# Binding a bacterial STAS domain protein with a minibinder

The target was a STAS domain protein from bacteria.

Target sequence: MLSPKVELRTEQGILYAEFWDCLRLDPAPVKDLLSKYKTAAAEGSRPDLIIDFSGVTFAGSAALSGFVNLQRTCRQNGGRILLCNLEPTVSEAFRLSRLDSMFSFVADPPAAFQALDA

Starting binder sequence: SDDEAEDLQAFINIFKREKGLSFESTPPEEEDGEWEFEFDDPPTEEELRELLEVLIDGYRELQ

Folding the sequences together gives this model.
């Protein structure tokens, strides 16, 4: 377990990330996710990534920048990144920074898995 | 331009929101070209310095 914590695992053949104890999402868990994603992709995992934002109520500029780096890496591997379970304040942070065109937002994990048609 | 310009634009947009600034930014068409900024209100010297740092750090991150 990490503190601040992020878990990356495979669900239905797709990389799936959750944040633990990240009410305010700092940049460190996002950087850790990038590192875990790179390892999983290097080991041959399907390059798509679902990120579950359950429990996250705030994401500052440093965390948002971390997601830009993560999206770039995912795109370079030929994958898609989908974000789900965002509270309105968090989704607004992405939108106000004009990041919404760089990411795909879906309501919940079932919608994310269906969009990737595993 | 390529994926780097889009990612740098994203970093600029994050900075703009954080600082509450209102400006438009245009990426260079060529590698050795310049970013163009059109401010709605004149920025302070500190705000310009911080914007330059965003560009420098962004290029460093994206190599």
């Amino acid at each position: 377990m990490l503190s601040p914590k992020v878990e990356l695992r495979t669900e239905q053949g797709i990389l799936y990330a959750e944040f633990w104890d990240c009410l305010r999402l700092d940049p460190a868990p996002v950087k850790d996710l990038l590192s875990k994603y790179k390892t999983a992709a290097a080991e041959g995992s399907r390059p798509d990534l679902i990120i579950d934002f359950s429990g996250v109520t705030f994401a500052g500029s440093a965390a948002l920048s971390g997601f830009v780096n993560l999206q770039r890496t995912c795109r370079q591997n030929g994958g898609r990144i989908l974000l789900c379970n965002l509270e309105p304040t968090v989704s607004e942070a992405f939108r106000l920074s004009r990041l919404d065109s760089m990411f795909s937002f879906v309501a919940d994990p079932p919608a994310a898995f269906q969009a990737l048609d595993a | 331009s390529d994926d780097e310009a889009e990612d740098l634009q994203a970093f600029i947009n994050i900075f703009k929101r954080e600082k509450g600034l209102s400006f438009e930014s245009t990426p260079p068409e060529e590698e050795d070209g310049e970013w163009e900024f059109e401010f709605d209100d004149p920025p302070t010297e500190e705000e310009l310095r911080e914007l330059l740092e965003v560009l420098i750090d962004g290029y460093r991150e994206l190599q």

Every structure and binding outcome described here was computed, and none was measured.

## Trial 1: L62F

L62F made predicted binding weaker. The swap put an aromatic ring in place of leucine near the end of the binder's second helix. Neither version could be placed reliably on the target, so no contacts explained the difference. The starting design remained the incumbent, the best design so far.

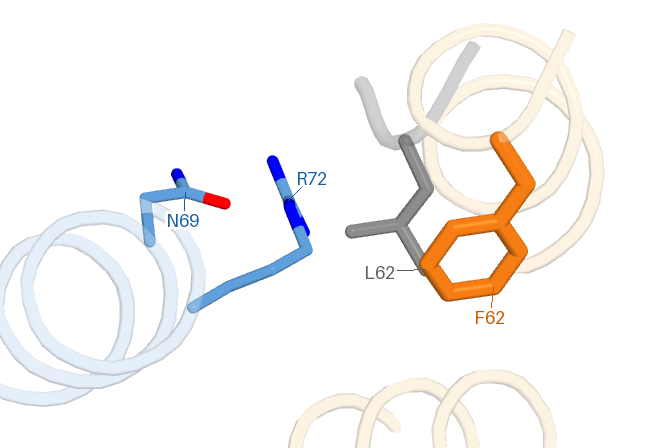
L62F beside target N69 and R72, with the old side chain in gray, the new one in orange and target residues in blue. These views use one predicted model apiece and draw its polar contacts as dashes; the text follows the consensus of the predictions, so the two can differ.

## Trial 2: E4L

Relative to the incumbent, E4L gave a better predicted binder. With leucine replacing glutamate early in the first helix, the binder took up a defined position on the target. Its L4 only grazed target R72, so direct contact hardly explained the gain. Leucine may instead have steadied the helix by relieving repulsion in a very acidic stretch. E4L was carried forward.

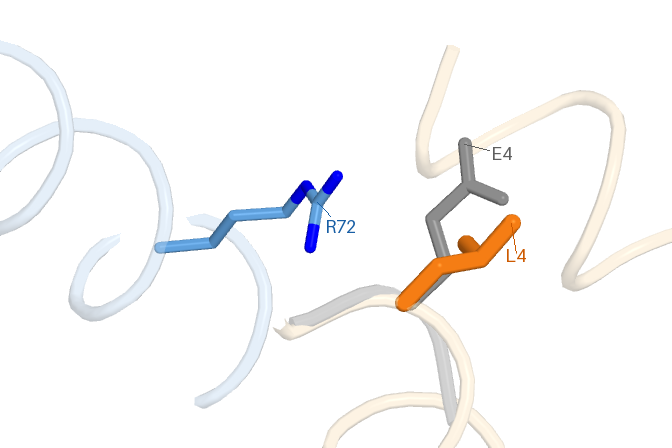
E4L shown with target R72.

## Trial 3: A10M + F11Q + E18Y

A10M + F11Q + E18Y seemed to hurt modelled binding severely. Along the incumbent's first helix, A10 lay against target V68 and M102, F11 against target S65 and V68, and E18 against target S61. The variant had no reliable placement. Crowding at position 10, lost hydrophobic surface at 11 or lost charge at 18 could each have contributed.

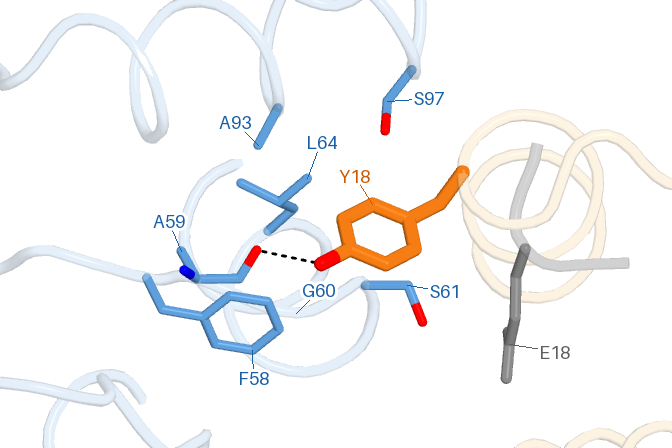
E18Y among target F58, A59, G60, S61, L64, A93 and S97.

## Trial 4: R17F + L62F

With R17F + L62F in place, binding was expected to be far poorer. Binder R17, in the first helix, had rested against target L96 and S97, while binder L62 touched target R72 and hydrogen-bonded to it through the backbone. Although a ring might seem a natural partner for L96, the variant lacked a dependable binding position, and its contacts could not be read.

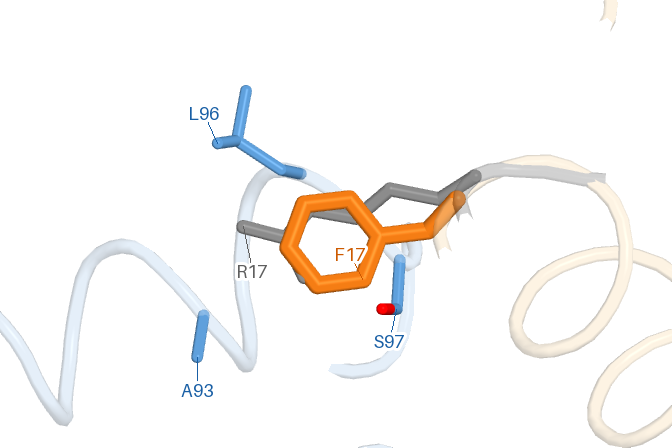
R17F near target A93, L96 and S97.

## Trial 5: D7E

D7E made predicted binding much weaker. Binder D7, in the first helix, had lain against target R72 and formed salt bridges with target R72 and R75. Glutamate kept the charge and added only a methylene group, yet the binder's placement became uncertain. This suggested that the arginines required a carboxylate at the particular reach of aspartate.

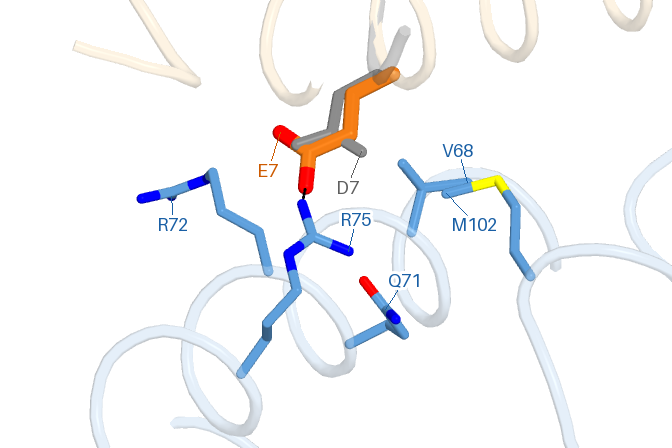
D7E with target V68, Q71, R72, R75 and M102.

## Trial 6: L62F

Relative to the incumbent, which now carried E4L, L62F gave a poorer predicted binder. Leucine had contacted target R72 and made a backbone hydrogen bond to it. Phenylalanine touched both target N69 and R72, but the hydrogen bond was absent. In this setting, the wider contact apparently did not repay the lost bond.

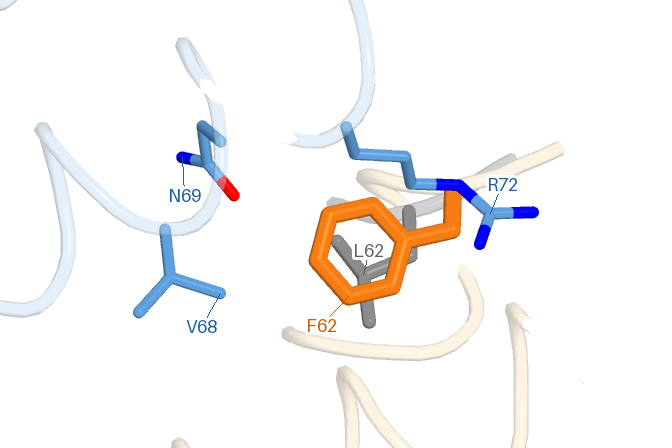
L62F alongside target V68, N69 and R72.

## Trial 7: E18D

E18D seemed not to matter for modelled binding. At the far end of the binder's first helix, aspartate touched target S61 as glutamate had, while binder R17 lost its contact with target S97. Either length of acid appeared acceptable here, in contrast to position 7. With no gain, the incumbent kept E18.

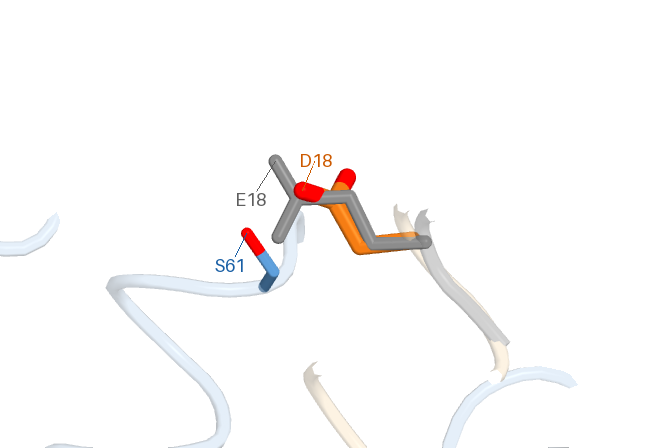
E18D next to target S61.

## Trial 8: L4Q

With L4Q in place, binding was expected to be poorer. Binder L4 had only brushed target R72, yet glutamine left the complex without a well-defined arrangement. Since glutamine is neutral, removing a negative charge was probably not the whole benefit of E4L. Leucine's hydrophobicity or its strong preference for helices may also have mattered.

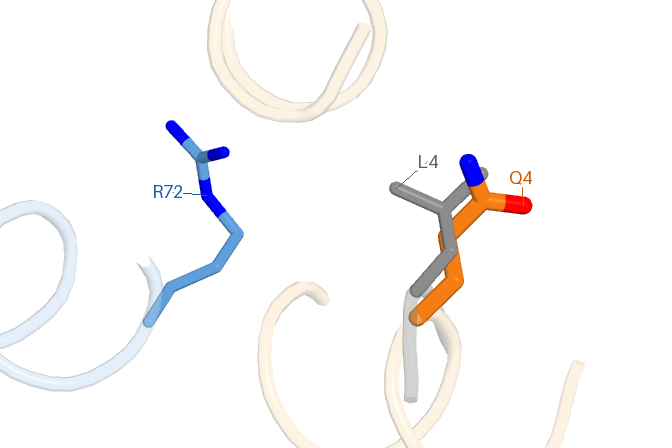
L4Q shown with target R72.

## Trial 9: L4W + L62R

L4W + L62R made predicted binding much weaker. Both binder leucines had been near target R72, L4 marginally and L62 closely, with its backbone hydrogen bond. The variant could not be positioned with any certainty. Arginine at 62 may have been repelled by R72, and tryptophan at 4 may have been too bulky, but their effects could not be separated.

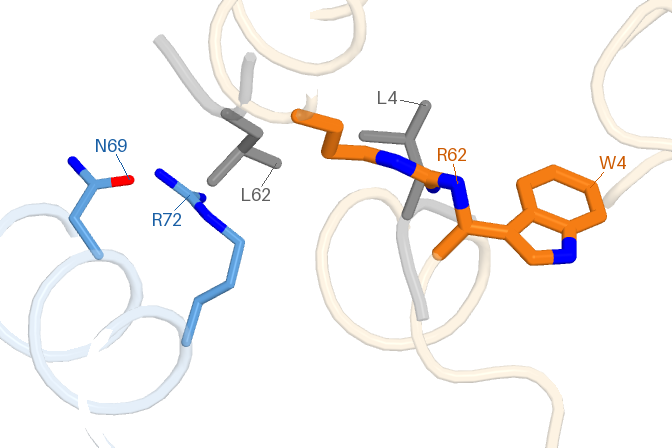
L4W + L62R with target N69 and R72.

## Trial 10: D3Y

Relative to the incumbent, D3Y gave a poorer predicted binder. Near the start of the first helix, binder D3 had both touched target R75 and formed a salt bridge with it. Tyrosine preserved the touch but could not pair charges. The value of this position therefore seemed to lie chiefly in its acid.

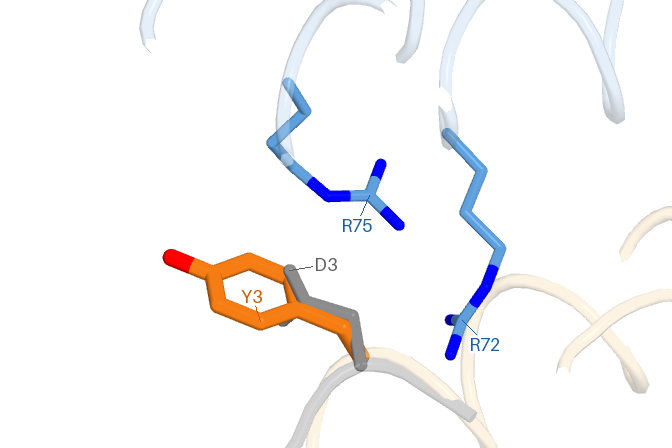
D3Y beside target R72 and R75.

## Trial 11: E18R

E18R seemed to hurt modelled binding badly. Binder E18 had sat against target S61, whereas the arginine variant found no reliable position. Serine is uncharged, so that contact alone did not explain the loss. Arginine may have been too long for the site, or unfavorable directly after the binder's own positive K16 and R17.

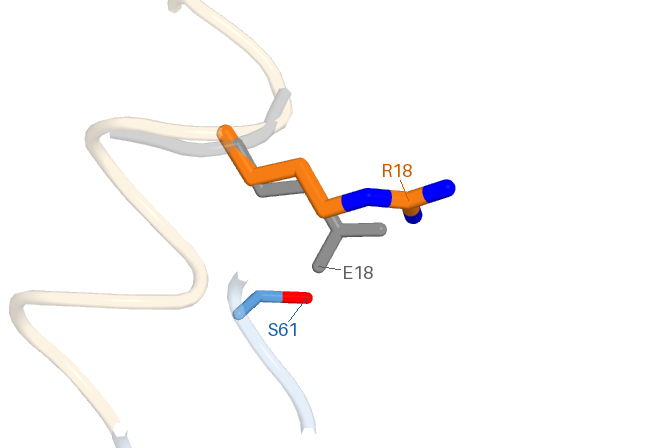
E18R near target S61, with the variant overlaid on the incumbent's pose.

## Trial 12: D3E + R17L + L62W

With D3E + R17L + L62W in place, binding was expected to be poorer. The swaps altered the binder residues that had formed a salt bridge with target R75, lain along target L96 and S97, and hydrogen-bonded to target R72, respectively. The new complex was too uncertain to show which interactions survived, and no single swap could be blamed.

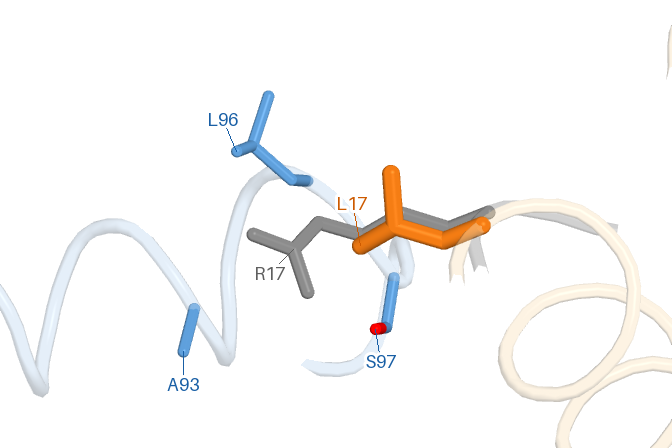
R17L with target A93, L96 and S97.

## Trial 13: F11L + E18D + E24K

F11L + E18D + E24K made predicted binding much stronger. Binder L11 met target S65 and V68 as phenylalanine had, and binder D18 still touched target S61. Position 24, on the binder's first strand, had no persistent target contact before or after. Elsewhere, binder L62 gained contact with target N69, binder E61 lost a hydrogen bond to that residue, and binder D3 lost close packing against target R75 while keeping its salt bridge.

E18D alone had been neutral, which pointed toward the other swaps or the combination. The smaller leucine may have seated the helix better, or K24 may have helped by tempering the binder's negative charge, but neither was tested alone. All three swaps entered the incumbent.

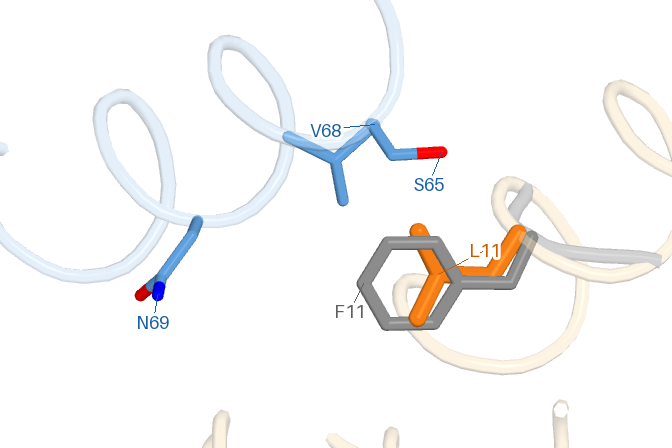
F11L facing target S65, V68 and N69.

## Trial 14: I14L + L62Q

Relative to the new incumbent, I14L + L62Q gave a far poorer predicted binder. Binder I14, in the first helix, had nestled among target S61, L64, S65 and L99, and binder L62 had lain against target N69 and R72. No trustworthy arrangement remained. Altered branching at 14 might have spoiled a close fit, although the polar glutamine at 62 could equally have been responsible.

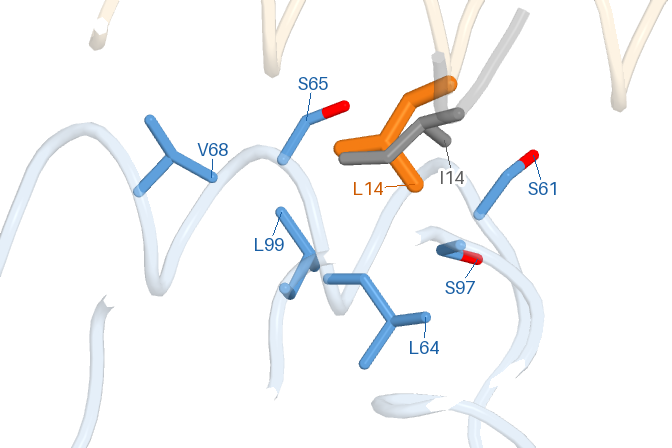
I14L among target S61, L64, S65, V68, S97 and L99.

## Trial 15: E53Q + L62F

E53Q + L62F seemed to help modelled binding. Position 53, in the binder's second helix, made no lasting target contact as either residue. Binder F62 kept leucine's contacts with target N69 and R72, reached target V68 as well, and retained the backbone hydrogen bond to R72. Binder D3 also settled back against target R75.

L62F alone had been unfavorable in trials 1 and 6, so its effect appeared to depend on context. E53Q or the swaps from trial 13 may have let the ring fit without sacrificing the hydrogen bond, and E53Q might also have helped independently. Both swaps were carried forward.

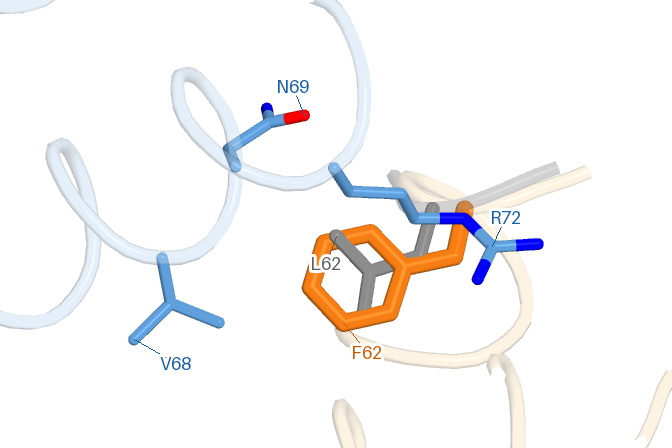
L62F with target V68, N69 and R72.

## Trial 16: L11I

With L11I in place, binding was expected to be poorer. Isoleucine contacted target S65 and V68 just as leucine had, but binder N13 lost touch with target R98. Branching next to the backbone may have shifted the first helix slightly, passing the cost to a nearby position.

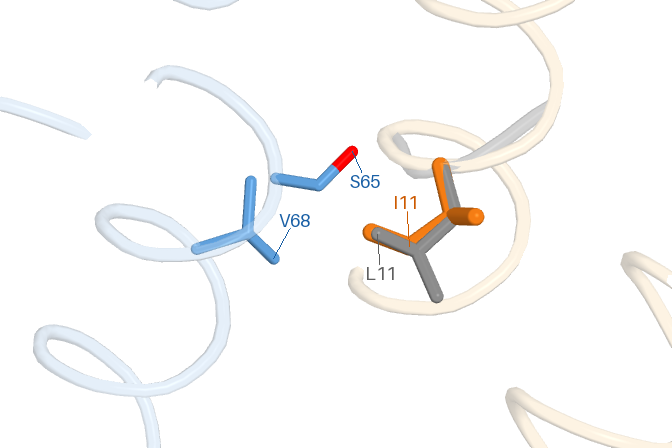
L11I beside target S65 and V68.

## Trial 17: D3E + D7S + I14L

D3E + D7S + I14L made predicted binding much weaker, and the binder's position became uncertain. Binder D3 had paired with target R75, binder D7 with target R72 and R75, and binder I14 had occupied the patch around target L64 and L99. Serine cannot form salt bridges, and position 7 had already proved sensitive, making D7S a plausible cause. Neither of the other swaps was tested alone.

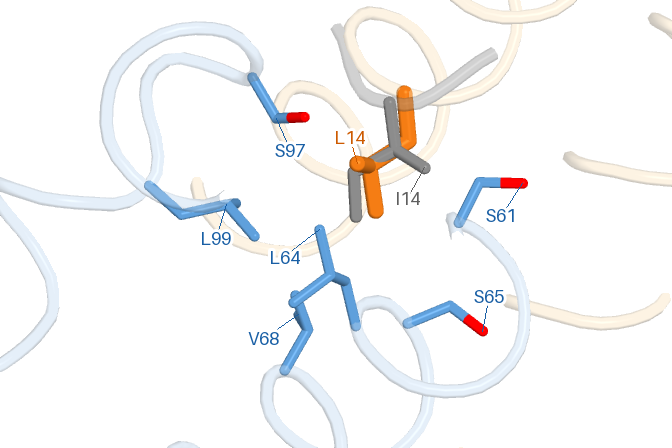
I14L surrounded by target S61, L64, S65, V68, S97 and L99.

## Trial 18: N13K

Relative to the incumbent, N13K gave a far poorer predicted binder. The neutral N13 of the binder's first helix had rested against R98 in a target loop, and the lysine variant had no dependable placement. Charge repulsion was a likely reason, especially as binder K16 already lay close to that arginine.

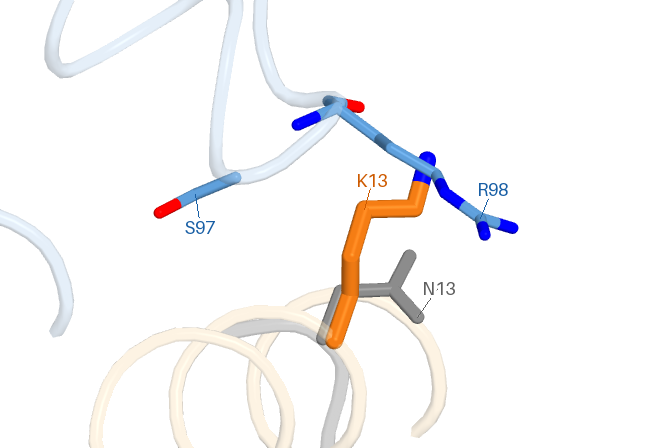
N13K near target S97 and R98, with the variant overlaid on the incumbent's pose.

## The final design

The best design came from trial 15 and carried E4L + F11L + E18D + E24K + E53Q + L62F. It was predicted to bind far better than the starting design, with a confidently modelled interface.

Final binder sequence: SDDLAEDLQALINIFKRDKGLSFKSTPPEEEDGEWEFEFDDPPTEEELRELLQVLIDGYREFQ

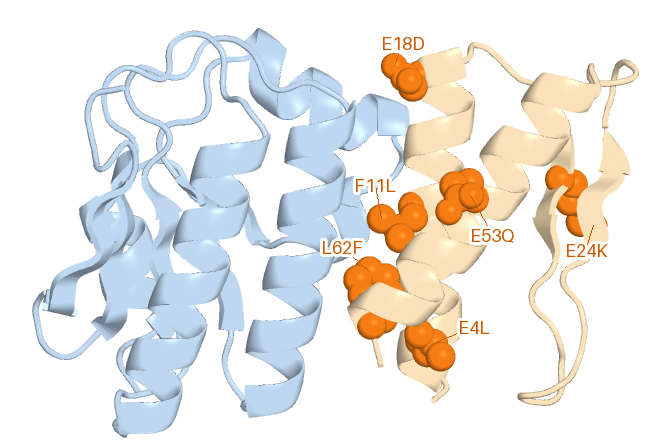
The whole final complex, with the target in pale blue, the binder in pale orange and side chains that differ from the start as orange spheres.

## What the target wanted from a binder

The predictions favored a first helix that offered acids to target R72 and R75. Aspartate served at binder positions 3 and 7, and even glutamate was a poor substitute at 7. Leucine was preferred to glutamate or glutamine at 4, despite making little contact.

Farther along, the favored binder presented compact hydrophobic side chains: A10 toward target V68 and M102, L11 toward target S65 and V68, and I14 toward target S61, L64, S65 and L99. Leucine outperformed isoleucine at 11, whereas the evidence for 10 and 14 came only from combined swaps, as did that for binder R17 against target L96. At the rim, the predictions favored neutral asparagine at 13 beside target R98 and either acid at 18 beside target S61.

On the second helix, binder E61 hydrogen-bonded to target N69 in the final model, and binder F62 covered target V68, N69 and R72. The ring was favored only in a design that also kept the backbone hydrogen bond to R72.

The changes to avoid, by these predictions, were positive charge at binder positions 13 or 18, loss of the acid at 3, a longer acid at 7, and combinations that put polar side chains at 11 or 62.